Mutations in a minibinder against an N-acetyltransferase domain-containing protein

The binder covered a surface of helices, strands and loops, formed by the N-terminal region and a C-terminal stretch of an N-acetyltransferase domain-containing protein from Eubacteriales. This surface mixed aliphatic and aromatic side chains with charged ones. All structures and effects on binding described here were inferred by computation, not observed in experiments.

Target sequence: MPDINLKAVLLVRLSEAELPDLEAFDCGDAEMNSFLKDEAYSEQESGMNSTILLYYQGELAAFCSVCCDSIPLSKKEREEEKIEAAYKVPAIKIARLGRAFKYKDYGVGSFLIDYVKDIAFELSASKVGVRFLTLDAYSGKEQYYSDKGFIRNEAMNKRMDGTVSMRADVFD

Starting binder, 71 residues: GKQVGFDYDNPHVVFIAARRLADFATPEELEFMESATAEFKRRSRLPPATLERVHSVMERVFDRYDEYKAQ

The binder's N-terminal loop ran along target residues Lys7 to Leu10, and its helix 1 lay across target Phe111 to Glu122. Helices 2 and 3 touched opposite edges of the site. Each variant was built on the baseline, the best design up to that point, and compared with it. All mutations refer to the binder.

A17R replaced a helix 1 alanine that only grazed target Leu6. The modelled interface deteriorated sharply, and no reliable binding pose emerged. A long, charged side chain probably could not fit against this hydrophobic spot.

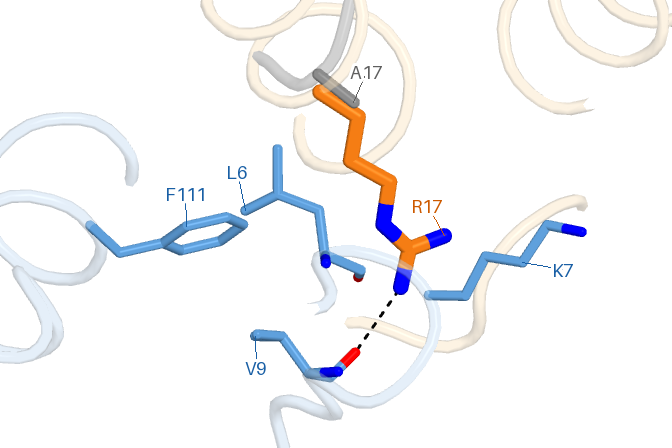
A17R near target Leu6, Lys7, Val9 and Phe111, with the old side chain gray, the new one orange and target residues blue. Each close-up shows one of several predicted models, with close polar atoms joined by dashes; the description keeps to bonds found in a majority of the models.

H12R changed a helix 1 histidine that lay against target Tyr115, Asp118, Ile119 and Glu122 and hydrogen-bonded to Glu122. The mutation was predicted to be very damaging. Arginine formed a salt bridge with Glu122 and kept Tyr115 and Ile119, but no longer packed against either acid. A compact ring may fill this partly hydrophobic site better than a flexible chain.

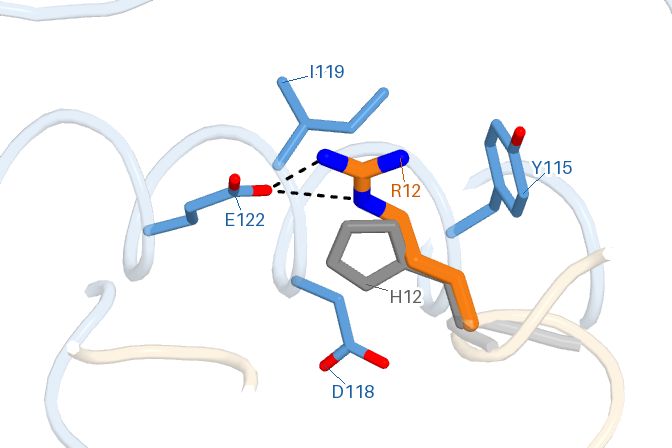
H12R with target Tyr115, Asp118, Ile119 and Glu122.

F6I altered a loop phenylalanine that rested on target Lys7 and shared a backbone hydrogen bond with it. The modelled interaction got weaker. Isoleucine preserved the hydrogen bond but lost the packing, suggesting that the ring was useful for covering the lysine's aliphatic stem.

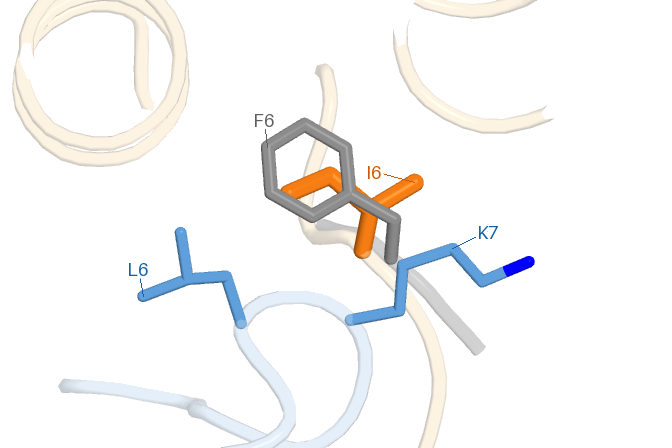
F6I beside target Leu6 and Lys7.

The next variant combined F6L, N10Y and K69M. Besides Phe6, it replaced loop residue Asn10, hydrogen-bonded to target Tyr115, and Lys69 of helix 3, paired with target Asp3. The modelled interface deteriorated greatly. The leucine still touched target Lys7 but lacked the backbone bond, the tyrosine hardly reached Tyr115, and the methionine met Asp3 without a salt bridge. Any of these losses could have contributed.

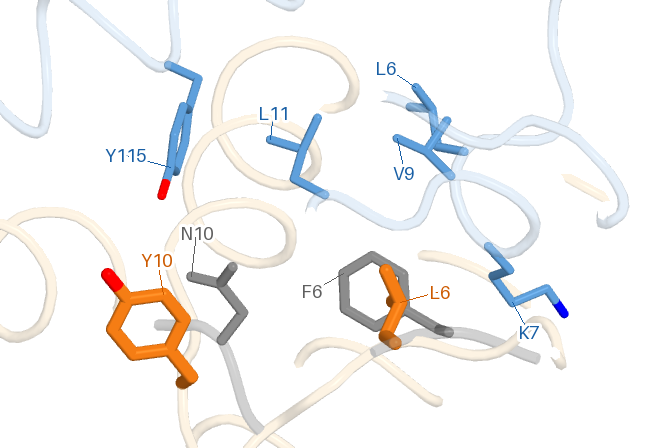
F6L and N10Y near target Leu6, Lys7, Val9, Leu11 and Tyr115.

N10V placed a nonpolar side chain at the position bonded to target Tyr115. It was predicted to be damaging. Valine made no lasting contact, and binder Lys2 lost its hold on target Leu10 and Glu18 while the N-terminus found other contacts. The asparagine's hydrogen bond may have helped position the whole loop.

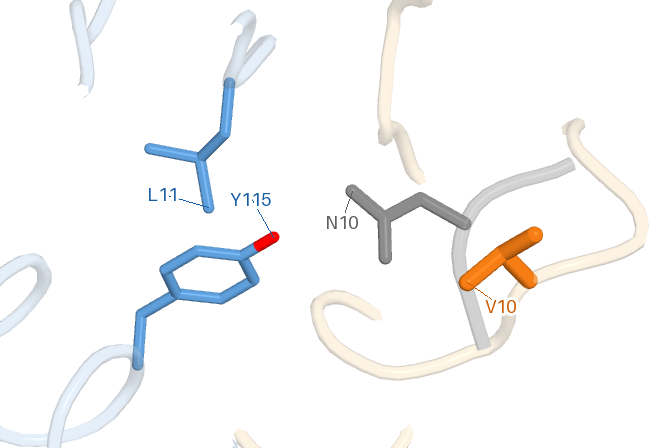
N10V with target Leu11 and Tyr115.

Y65N shortened a helix 3 tyrosine that hydrogen-bonded to target Asp3. The modelled interaction was essentially unchanged, and the baseline was retained. Asparagine had no persistent target contact, so this peripheral bond appeared to add little.

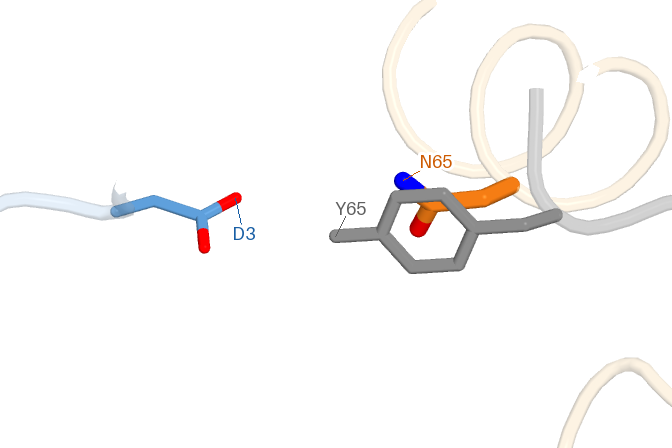
Y65N and target Asp3.

A17S added a hydroxyl to the alanine at the fringe of target Leu6. The modelled interface improved, and this variant became the baseline. Serine itself still only brushed Leu6. Elsewhere, binder Gly5 gained a backbone bond to target Lys7, and binder Ile16 and Phe62 reached target Asp118 and Leu6, respectively. Binder Arg20 lost target Leu6 and Ser110, and binder Tyr65 released Asp3. The small side chain may have allowed a subtle reseating, although its own contacts did not explain the gain.

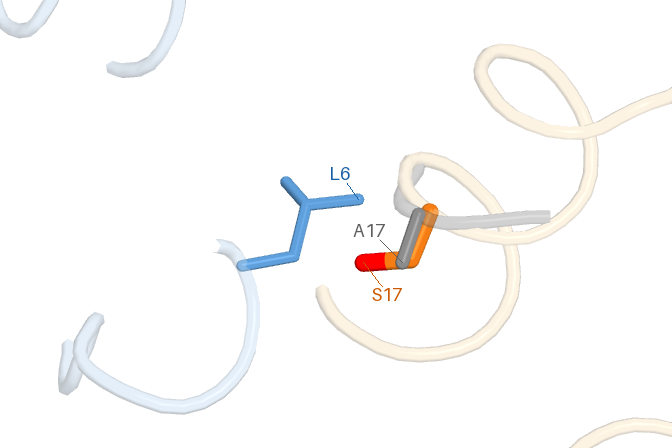
A17S next to target Leu6.

N10Q lengthened by one methylene the amide bonded to target Tyr115. The modelled interaction became much weaker. Glutamine turned to the backbone of target Val9 and Leu11 and packed against Leu10, abandoning Tyr115, while binder Gly5 and Asp7 lost their contacts. The position seemed to need asparagine's particular reach as well as its polarity.

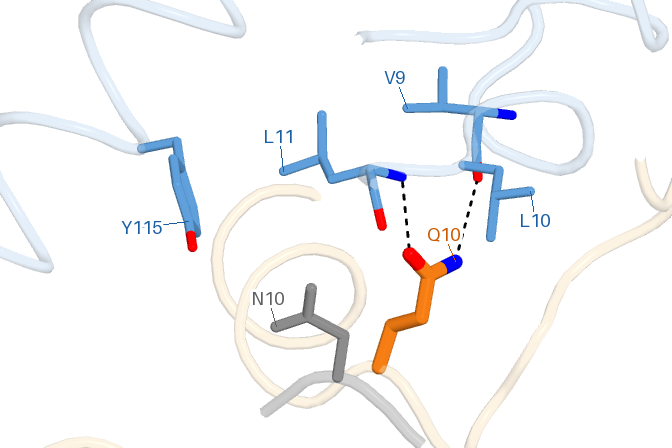
N10Q among target Val9, Leu10, Leu11 and Tyr115.

N10W, H12L and R20V were introduced together. They removed the hydrogen bond to target Tyr115, the histidine against target Ile119 and Glu122, and a helix 1 arginine that lay on target Phe111 and paired with Asp114. The set was predicted to be severely damaging and gave no dependable pose. Losing several polar anchors at once was a plausible cause, but none could be singled out.

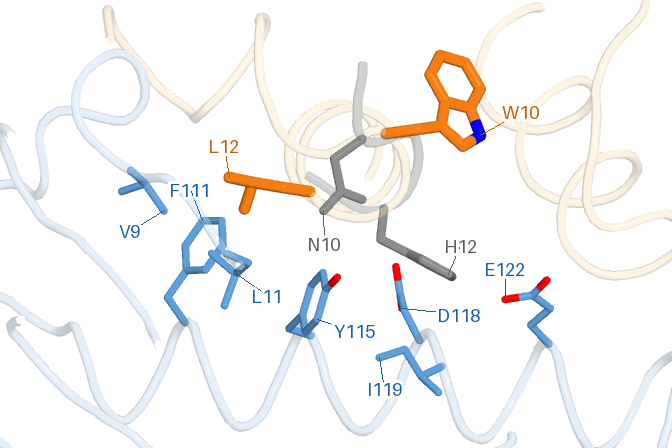
H12L and N10W laid onto the earlier design's pose, near target Phe111, Tyr115, Ile119 and Glu122.

K41Q neutralized a helix 2 lysine that formed a salt bridge with target Asp118 and leaned on Phe121. The mutation was predicted to be advantageous and was carried forward. Glutamine kept only the Phe121 contact, and the distant bridge from binder Lys69 to target Asp3 also disappeared. Since binder Arg19 already paired with Asp118, another positive charge there may have been unnecessary, though the contacts did not show why removing it helped.

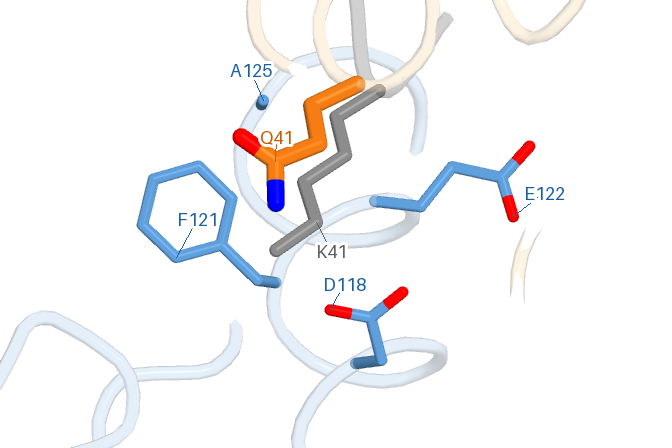
K41Q with target Asp118, Phe121, Glu122 and Ala125.

D7T, S17T and F24A changed a loop aspartate resting on target Leu10, the serine near target Leu6, and a loop phenylalanine with no stable target contact. Together they made the modelled interaction weaker. Binder Thr7 scarcely touched Leu10, and Ala24 stayed clear of the target. Thr17 packed against Leu6, but binder Phe62 lost that residue and Gly5 lost its backbone bond. The contacts gained with A17S were thus partly undone, with no single mutation clearly responsible.

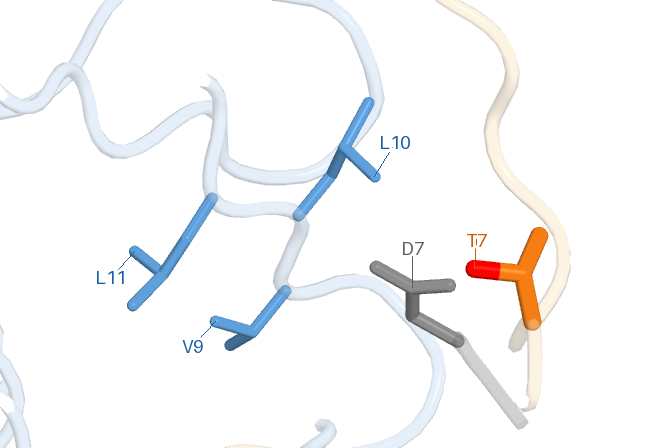
D7T beside target Val9, Leu10 and Leu11.

Another variant joined R42F, S44P and F62W. Arg42 in helix 2 had skimmed target Ala125 and Ser126, loop residue Ser44 had hydrogen-bonded to target Glu122, Ser126 and Lys127, and Phe62 in helix 3 had covered target Leu6 and Lys7. The modelled interface deteriorated drastically, leaving no credible pose. Proline could not supply the serine's hydroxyl and tryptophan may have been too large, but these effects were not separated.

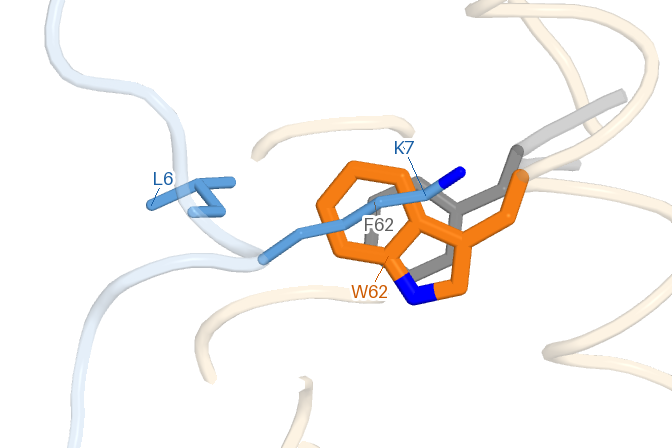
F62W at target Leu6 and Lys7.

Q3F replaced a loop glutamine in marginal contact with target Leu10. The modelled interaction got far weaker. The new ring did pack against Leu10, but the hydrogen bonds from binder Gly5 to target Lys7 and from binder Asn10 to target Tyr115 vanished. The hydrophobic contact apparently came at the cost of the loop's alignment.

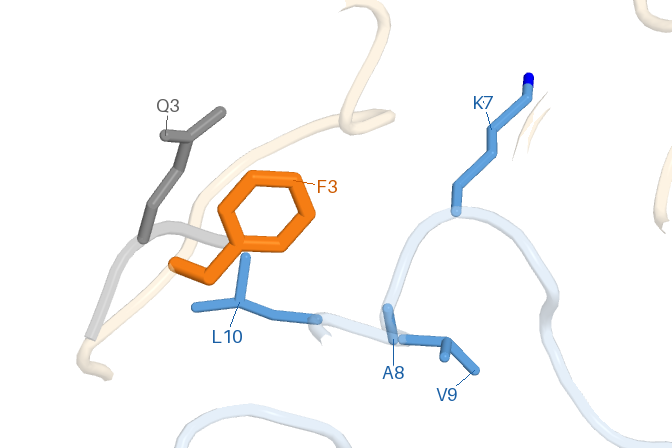
Q3F along target Lys7, Ala8, Val9 and Leu10.

F6D, L21G and F24M altered the ring on target Lys7, a helix 1 leucine against target Leu6, and the phenylalanine lying away from the target. This combination was predicted to be highly damaging, and the binder could not be placed with confidence. Stripping hydrophobic cover from Leu6 and Lys7 was a likely contributor, and glycine may also have destabilized the helix.

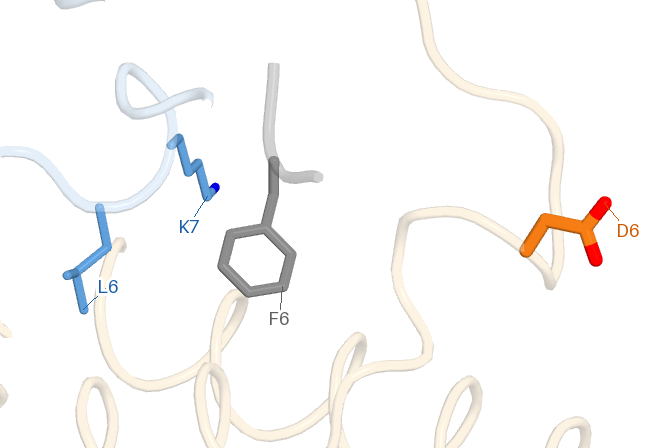
F6D laid onto the earlier design's pose, beside target Leu6 and Lys7.

R20Y exchanged the arginine that touched target Phe111 and formed a salt bridge with Asp114. It was predicted to be tolerated, with no clear gain, so the baseline stood. Tyrosine hydrogen-bonded to Asp114 and packed against target Pro2, Ile4, Leu6 and Phe111. The broader packing may have offset the lost charge pair.

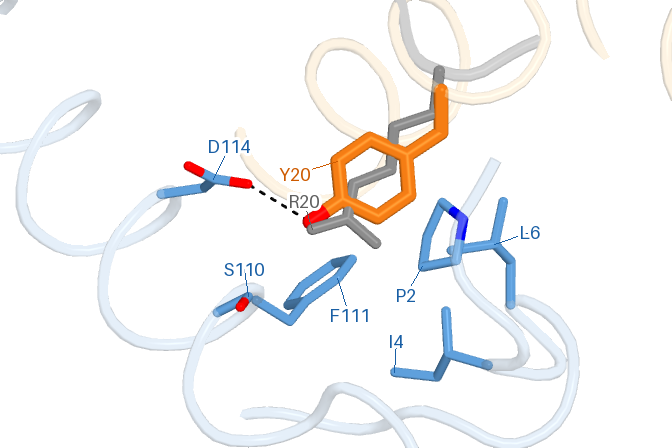
R20Y with target Pro2, Ile4, Leu6, Ser110, Phe111 and Asp114.

H12F, R20Y and Q41A were then combined. In the baseline, His12 lay on target Tyr115 and Ile119 and hydrogen-bonded to Asp118 and Glu122, Arg20 engaged target Phe111 and Asp114, and Gln41 touched target Phe121. The modelled interaction got stronger, and all three mutations entered the baseline. Phe12 kept the histidine's packing without its hydrogen bonds. Tyr20 covered target Ile4, Leu6 and Phe111 and bonded to Asp114. Ala41 packed against target Phe121 and Glu122, and its backbone bonded to Ser126, perhaps because a smaller residue let helix 2 approach more closely. R20Y alone had been neutral, so the gain probably involved one or both of the other mutations.

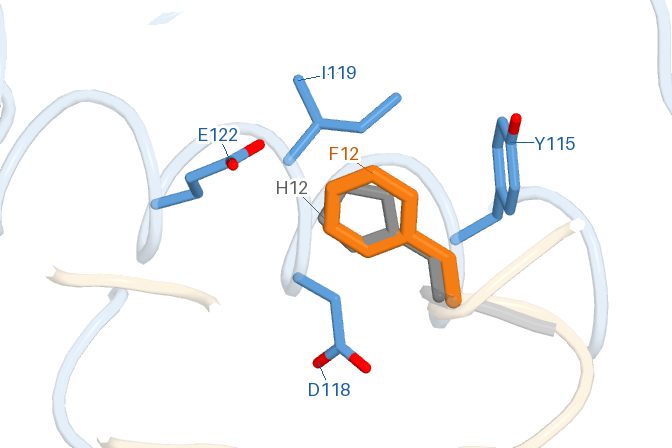
H12F against target Tyr115, Asp118, Ile119 and Glu122.

D66Q removed the charge from a helix 3 aspartate paired with target Lys7. The modelled interface deteriorated severely, and no trustworthy pose remained. This salt bridge seemed to be an important anchor for helix 3.

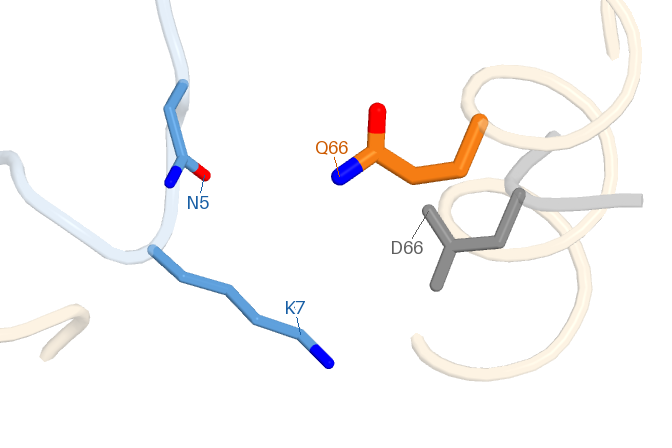
D66Q near target Asn5 and Lys7.

R42H replaced the arginine that lightly touched target Ala125 and Ser126. The modelled interaction stayed about the same, and the mutation was not adopted. Histidine packed against Ala125, an edge contact that evidently mattered little.

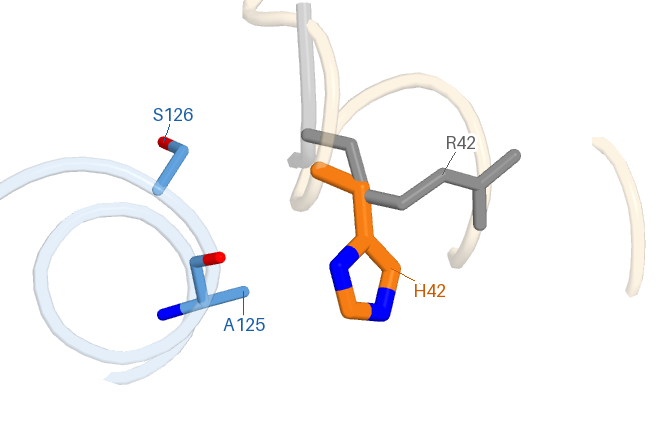
R42H with target Ala125 and Ser126.

The best design overall carried H12F, A17S, R20Y and K41A relative to the start. Its modelled interaction was much stronger than the starting binder's, and its interface was predicted with confidence.

Final binder: GKQVGFDYDNPFVVFISARYLADFATPEELEFMESATAEFARRSRLPPATLERVHSVMERVFDRYDEYKAQ

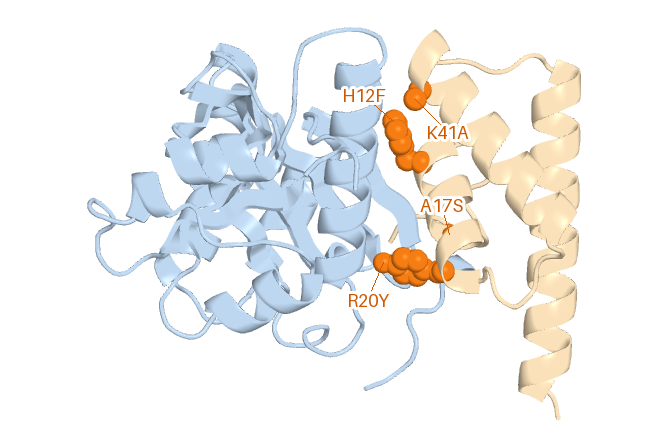
The whole final complex, with the target pale blue, the binder pale orange and side chains that differ from the start as orange spheres.

Overall, the predictions favored a helix 1 that covered the target's hydrophobic residues: binder Phe12 on target Tyr115 and Ile119, Val13 and Ile16 on target Phe111 and Tyr115, and Leu21 on target Leu6. Position 12 suited a ring, position 17 a small residue such as serine, and position 20 either arginine or tyrosine, each able to engage target Phe111 and Asp114. Position 41 did better uncharged, with binder Arg19 left to pair with target Asp118. Target Lys7 was best served by binder Phe6 and Phe62 against it and Asp66 opposite its charge. The best design also kept binder Asn10 bonded to target Tyr115, Lys2 paired with target Glu18, and Ser44 bonded to target Glu122 and Lys127.

The predictions disfavored arginine at binder positions 12 and 17, phenylalanine at 3, loss of the ring at 6, neutralizing Asp66, and every tested substitute for Asn10. Positions 42 and 65 accepted the single changes tried. New contacts were a poor trade when they displaced the hydrogen bonds of the binder's N-terminal loop.